# Tuning a minibinder against a Streptomyces DUF7848 protein

The target is a DUF7848 domain-containing protein from Streptomyces.

Target sequence: MEIQITGIRKHVAECVTETAGKACGIRSSVWEAPTQLNHWIRAHAGETGHTKYKKHTEEPVSTSPKRAE

Starting binder sequence: SLFDRLSTSKKQNAIAFLASVAEEIGEELGEEEEAKKVVEALLKGQNIEAFKRFYKKHKKKSEEKAEKAVKKNMKGMSDESEEVKAVIKEILS

Structure prediction before any mutation:
Amino acid sequence: MEIQITGIRKHVAECVTETAGKACGIRSSVWEAPTQLNHWIRAHAGETGHTKYKKHTEEPVSTSPKRAE
Amino acid sequence: SLFDRLSTSKKQNAIAFLASVAEEIGEELGEEEEAKKVVEALLKGQNIEAFKRFYKKHKKKSEEKAEKAVKKNMKGMSDESEEVKAVIKEILS
């Protein structure tokens, strides 16, 4: 089996700030580039005061049979 | 306004989109400082009207480049709700 990239990388930001023991957990839209995540993070931080974030990147792949030699 | 009815999370998604469009238009037309001011107004005050003035002004200068920036950013939003897309469409109209 060979692994092939089957799509475009997807990026999402997640607020992981905990306030009073509760995680925020809100996520941005899914974007095909990481640039818009920074704008989302700034917008969310400005409105909420939340300071801790993760960025997630996802790359779709599939398997295919090896070619005969 | 339709923007004001969005949930907090959906407002932030719309703002990120508009900031990216403004930034890209500024780069394409050599108006980076003006675009930076619009991005700051969006991020700090959700100033949709500052974006609308900037967009209409620069669309008049180059419809092709303004529309390209919008299409690129729309394609880049792969899972956005129809509600947010409708608000963005209204702002761009």
């Amino acid at each position: 089996m060979e692994i092939q990239i089957t799509g475009i990388r997807k990026h999402v930001a997640e607020c992981v700030t905990e306030t009073a023991g509760k995680a925020c957990g809100i996520r941005s839209s899914v974007w095909e580039a990481p640039t818009q995540l920074n704008h989302w993070i700034r917008a969310h931080a400005g409105e909420t005061g939340h300071t801790k974030y993760k960025k997630h990147t996802e790359e779709p792949v599939s398997t295919s049979p090896k070619r005969a030699e | 306004s339709l923007f004001d009815r969005l949930s907090t999370s959906k407002k932030q998604n719309a703002i990120a989109f508009l900031a990216s469009v403004a930034e890209e238009i500024g780069e394409e037309l050599g108006e980076e400082e003006e675009a930076k001011k619009v991005v700051e107004a969006l991020l700090k005050g959700q100033n949709i009207e500052a974006f609308k003035r900037f967009y209409k002004k620069h669309k008049k200068k180059s419809e092709e480049k303004a529309e390209k920036a919008v299409k690129k950013n729309m394609k880049g939003m792969s899972d956005e709700s129809e509600e947010v897309k409708a608000v963005i469409k209204e702002i761009l109209s």

Nothing here was measured in a laboratory: all structures and effects on binding are computed predictions.

## Round 1: S20D

Replacing S20 in the binder's first helix with aspartate gives a poorer predicted binder. The serine rests against target Q36 and hydrogen bonds to it, whereas the variant cannot be placed reliably on the target. A charged group may be unwelcome here, and S20 stays.

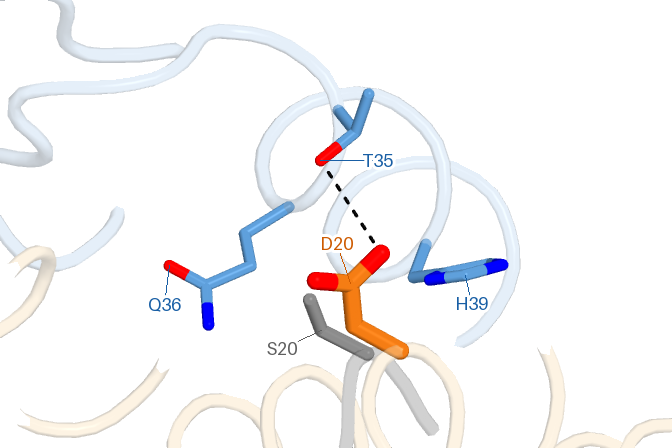
S20D, with the old side chain in gray, the new one in orange and target T35, Q36 and H39 in blue. Only one of the repeated predictions is pictured each time, with dashes for its possible hydrogen bonds; the discussion ignores those that don't recur across predictions.

## Round 2: N13Y

With N13Y, also in helix 1, the modelled interaction gets much weaker. The asparagine hydrogen bonds to target W40 and to both the side chain and backbone of target S29. No dependable binding mode emerges with tyrosine, whose ring is probably too large for this polar niche.

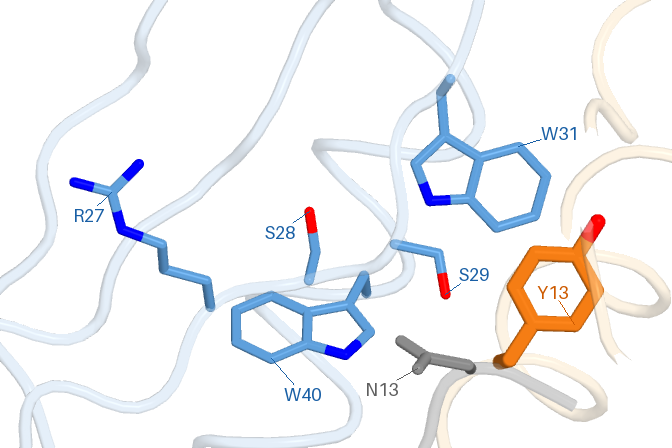
N13Y beside target S29, W31 and W40.

## Round 3: Q12N

Q12N, which shortens a helix 1 side chain by one carbon, is predicted to be neutral. Glutamine touches target A43 and H44 and hydrogen bonds to H44 and E47. Asparagine gives up those bonds and lies against target W40 and A43, perhaps an even trade. Q12 is retained.

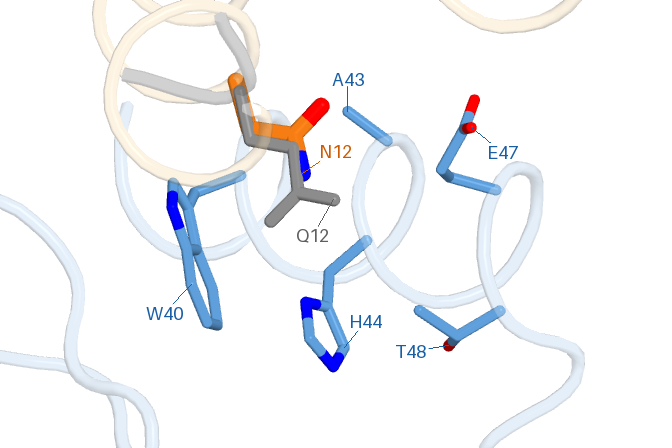
Q12N among target W40, A43, H44 and E47.

## Round 4: K75R

The predicted effect of K75R, in helix 4, is negative. Both side chains only graze target E32, so local contacts do not explain the result. Elsewhere, binder Q12 and Q46 lose their hydrogen bonds to target E47, and binder S78 loses its backbone bond to target V30. The mutation is dropped.

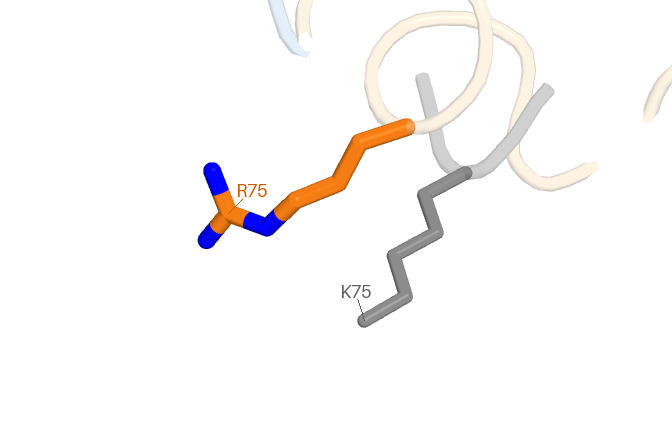
K75R, with no target residue near enough to draw.

## Round 5: Q12T

Q12T leaves predicted binding about level and is not adopted. Threonine fits against target W40, A43 and H44 without glutamine's hydrogen bonds, while packing is lost between binder T8 and target E47 and between binder N13 and target S29. As in round 3, contact with W40 may offset the losses.

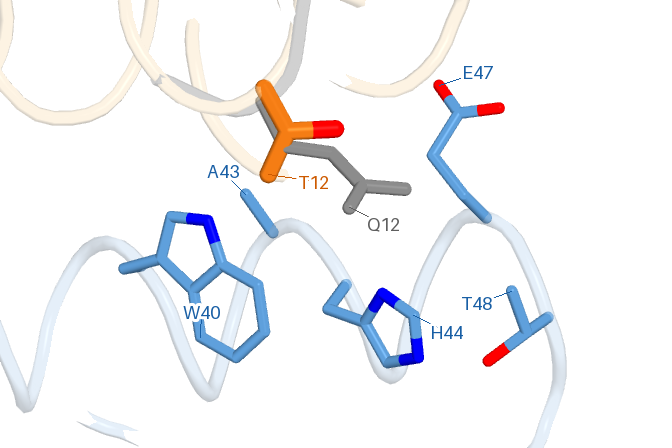
Q12T with target W40, A43, H44 and E47.

## Round 6: K75L and E80M

Together, K75L and E80M make no appreciable difference to the prediction, and neither is kept. Leucine, like lysine, hardly reaches target E32. In the loop after helix 4, methionine forfeits the glutamate's hydrogen bond to target S29, but binder M77 and D79 settle against that serine, possibly compensating.

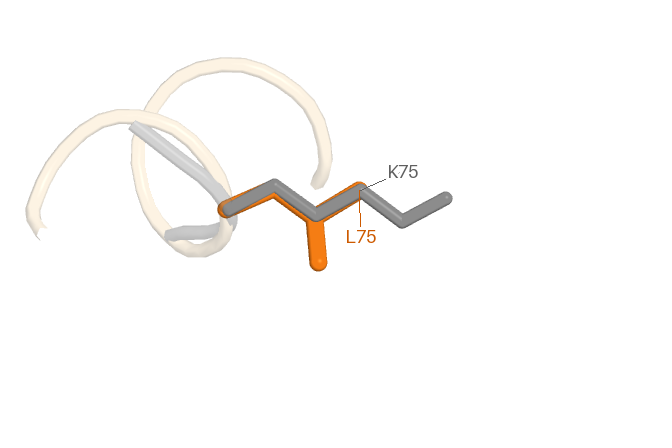
K75L, with no target residue within drawing distance.

## Round 7: F17Y

Adding a hydroxyl in helix 1 through F17Y is predicted to be neutral. Either ring leans on target W31, and the hydroxyl finds no hydrogen bond partner on the target. Binder Q12 also loses its bond to target E47. The starting sequence remains the best design so far.

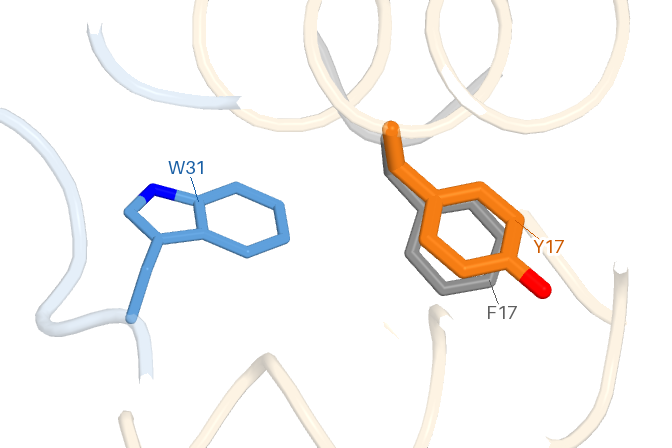
F17Y next to target W31.

## Round 8: A16K and D79W

The variant with A16K and D79W comes out far behind in the prediction. Binder A16, in helix 1, nestles against target H39 and W40, while binder loop residue D79 touches target V30 and hydrogen bonds to its backbone. The variant has no trustworthy docked position. Either larger side chain could crowd the interface, and their effects cannot be separated.

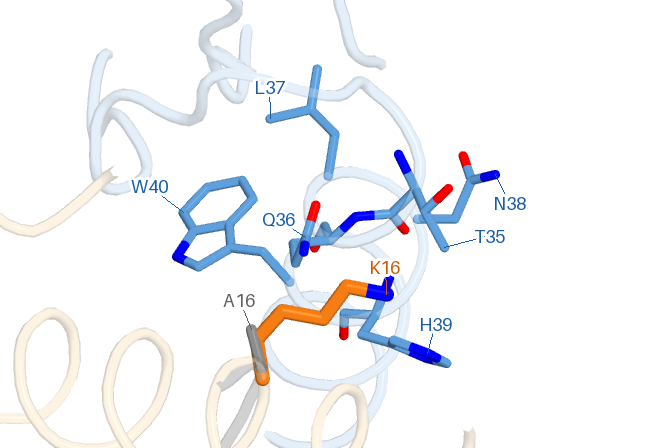
A16K laid onto the earlier design's pose, near target Q36, H39 and W40.

## Round 9: G76A

G76A, at the end of helix 4, yields a better predicted binder. Alanine preserves glycine's backbone hydrogen bond with target E32 and adds packing against target W31. Its methyl group probably fills a small gap and may steady the helix. Although binder Q12 loses its bond to target E47 and binder N13 its packing on target S29, G76A is carried forward.

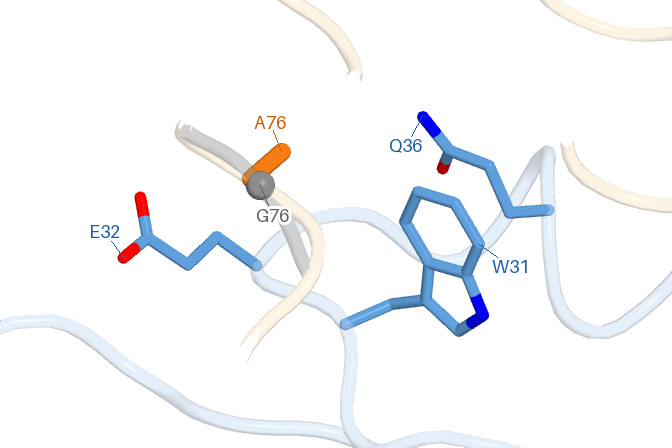
G76A beside target W31, E32 and Q36.

## Round 10: L43K

L43K, in helix 2, is predicted to be strongly deleterious relative to the G76A design. The leucine lies across target H39, R42 and A43, and with lysine no reliable complex is found. Losing a hydrophobic contact while bringing positive charge near an arginine is a plausible cause.

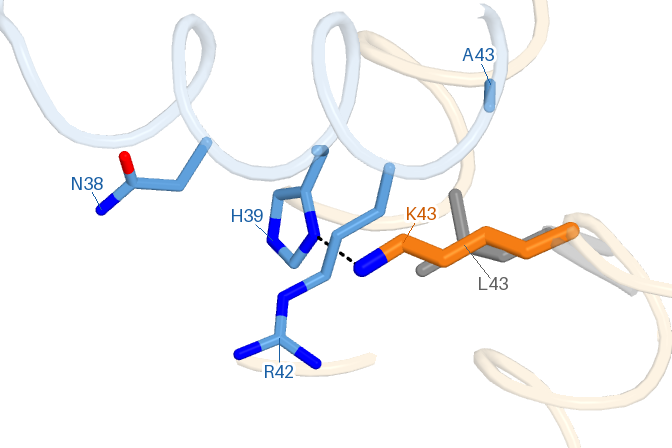
Binder mutation L43K facing target H39, R42 and A43.

## Round 11: T8H and N73I

Combining T8H in helix 1 with N73I in helix 4 has a neutral predicted effect. Histidine keeps threonine's contact with target E47 and adds a hydrogen bond. Isoleucine exchanges asparagine's bond to target Q36 for packing on target W31. Among other shifts, binder Q12 regains its bond to E47 and binder S20 lets go of Q36. Gains and losses seem to cancel, and the pair is set aside.

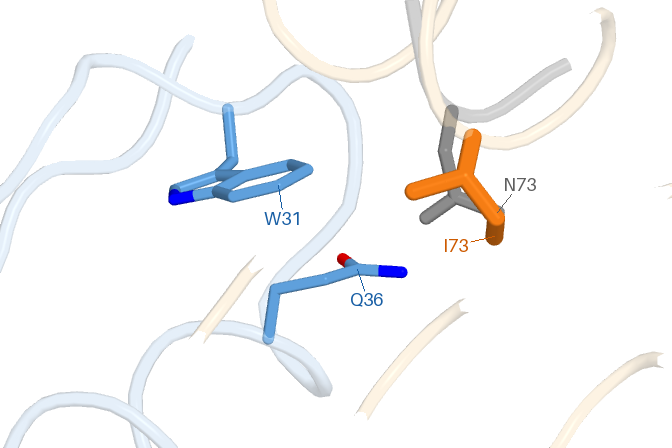
N73I with target W31 and Q36.

## Round 12: N13D

The modelled interaction gets stronger with N13D. Aspartate keeps the hydrogen bond to the backbone of target S29, swaps the one to target W40 for bonds to the S29 and W31 side chains, and packs against all three. Binder S9 gains bonds to target W40 and the backbone of target R27, though binder S20 parts from target Q36.

A compact carboxylate appears to suit this cluster of hydrogen bond donors better than an amide or a bulky tyrosine. N13D joins G76A in the best design so far.

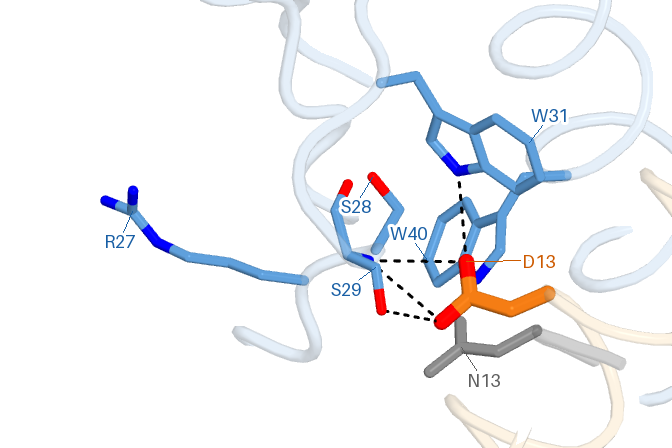
N13D among target R27, S29, W31 and W40.

## Round 13: F17V and A76S

F17V with A76S ties with the best design so far in the prediction, and neither is retained. Valine still reaches target W31. Serine keeps the backbone bond with target E32 and adds hydrogen bonds to target Q36 and the backbone of target A33. These bring no evident net gain, perhaps because polar groups must shed water to form them.

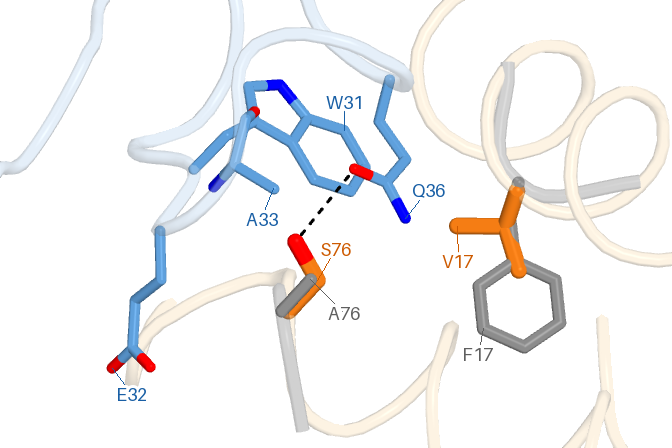
A76S and F17V with target W31, E32, A33 and Q36.

## Round 14: Q12N and F17I

Q12N and F17I together come out ahead in the prediction, and both are carried forward. Asparagine keeps glutamine's packing on target W40, A43 and H44 and its bond to H44, losing the one to E47. Isoleucine takes over the contact with target W31. Nearby, binder D13 gains a bond to target W40, and binder A76 and M77 gain packing on target W31 and S29, respectively.

The smaller side chains may allow a closer fit. Q12N alone was neutral in round 3, but that design lacked A76 and D13, so neither mutation can take sole credit.

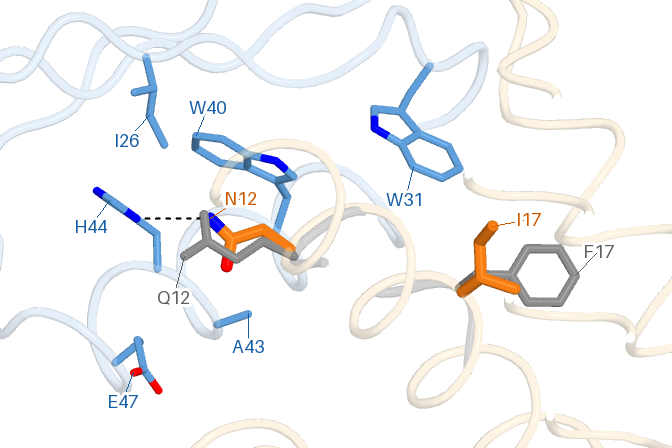
Q12N and F17I near target W31, W40, A43, H44 and E47.

## Round 15: Q46R

Predicted binding is essentially unchanged by Q46R, in the loop after helix 2. Glutamine's hydrogen bond to target E47 gives way to packing and a salt bridge. Competition from water and the cost of ordering a flexible arginine may cancel the attraction. Q46 stays.

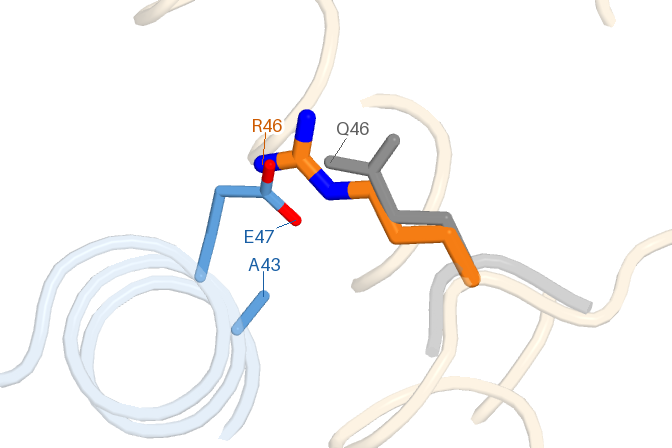
Q46R beside target A43 and E47.

## Round 16: A16Q

A16Q makes a far poorer predicted binder. The alanine is tucked against target Q36, H39 and W40, and the glutamine variant finds no convincing placement. There is probably room for little more than a methyl group, which would also fit the result with lysine in round 8.

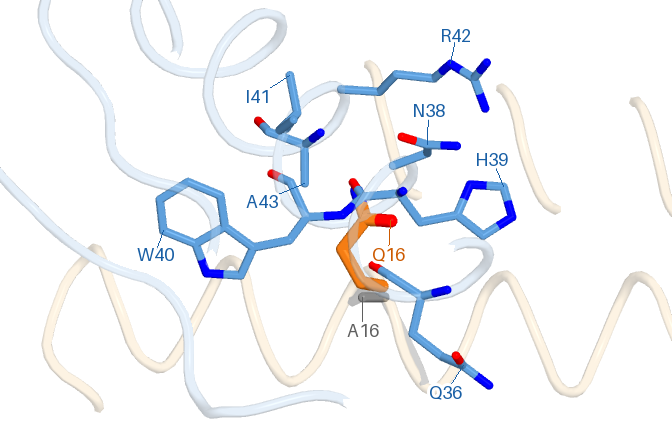
A16Q laid onto the earlier design's pose, among target Q36, H39, W40 and A43.

## Round 17: T8Y and S78H

The pair T8Y and S78H is predicted to be deleterious and is not kept. Where threonine only brushes target I26 and H44, tyrosine packs against both and E47, and bonds to H44. Histidine at binder loop position 78 keeps the backbone bond with target V30 but trades a hydrogen bond to target K10 for one to E32.

Meanwhile, binder N12 loses its hold on target H44 and binder D13 its packing on target W40. The added bulk may gain contacts at the rim at the expense of the center.

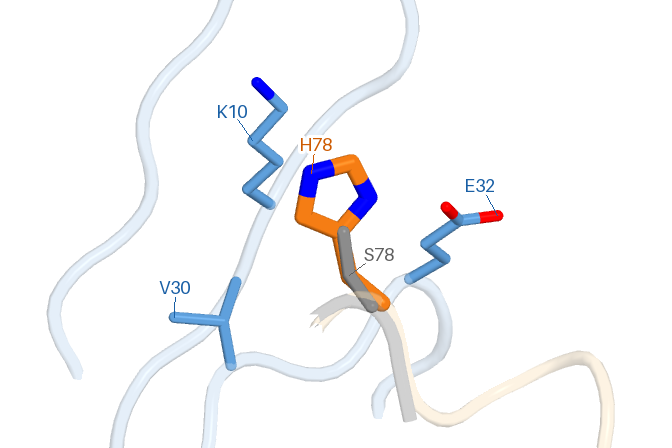
S78H with target K10, V30 and E32.

## The final design

The best design overall is that of round 14. It carries Q12N, N13D, F17I and G76A and is a far better predicted binder than the start, with a confidently modelled interface.

Final binder sequence: SLFDRLSTSKKNDAIAILASVAEEIGEELGEEEEAKKVVEALLKGQNIEAFKRFYKKHKKKSEEKAEKAVKKNMKAMSDESEEVKAVIKEILS

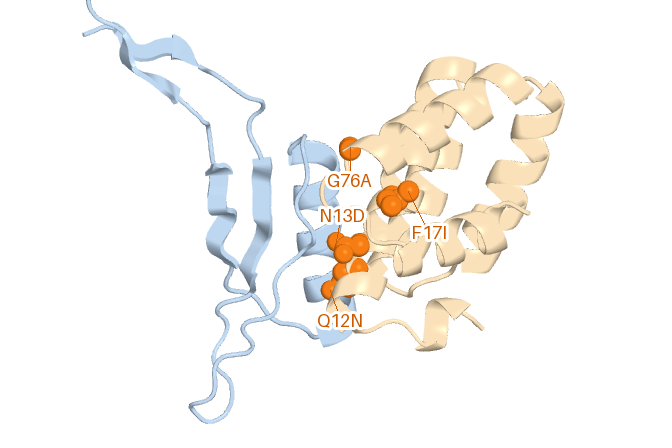
The final complex, with the target in pale blue, the binder in pale orange and side chains that differ from the start as orange spheres.

## What this target wants from a binder

The predictions favor compact side chains along binder helix 1. Position 13 does best as aspartate, bonding to target S29, W31 and W40, and position 16 as alanine, close against target Q36, H39 and W40. Asparagine at 12 and isoleucine at 17 are favored as a pair, though both positions tolerate alternatives.

Beyond that helix, the predictions favor a hydrophobic leucine at binder position 43 against the target's helix, and alanine at 76 against target W31. Binder residues 76 and 78 also pair their backbones with target E32 and V30.

They disfavor bulk at binder positions 13 and 16 and lysine at 43 most strongly, followed by aspartate at 20, arginine at 75 and the combination of T8Y with S78H. An extra hydrogen bond or salt bridge to target E47 brings no clear predicted benefit, so the close fit around target W31 and W40 appears to deserve priority.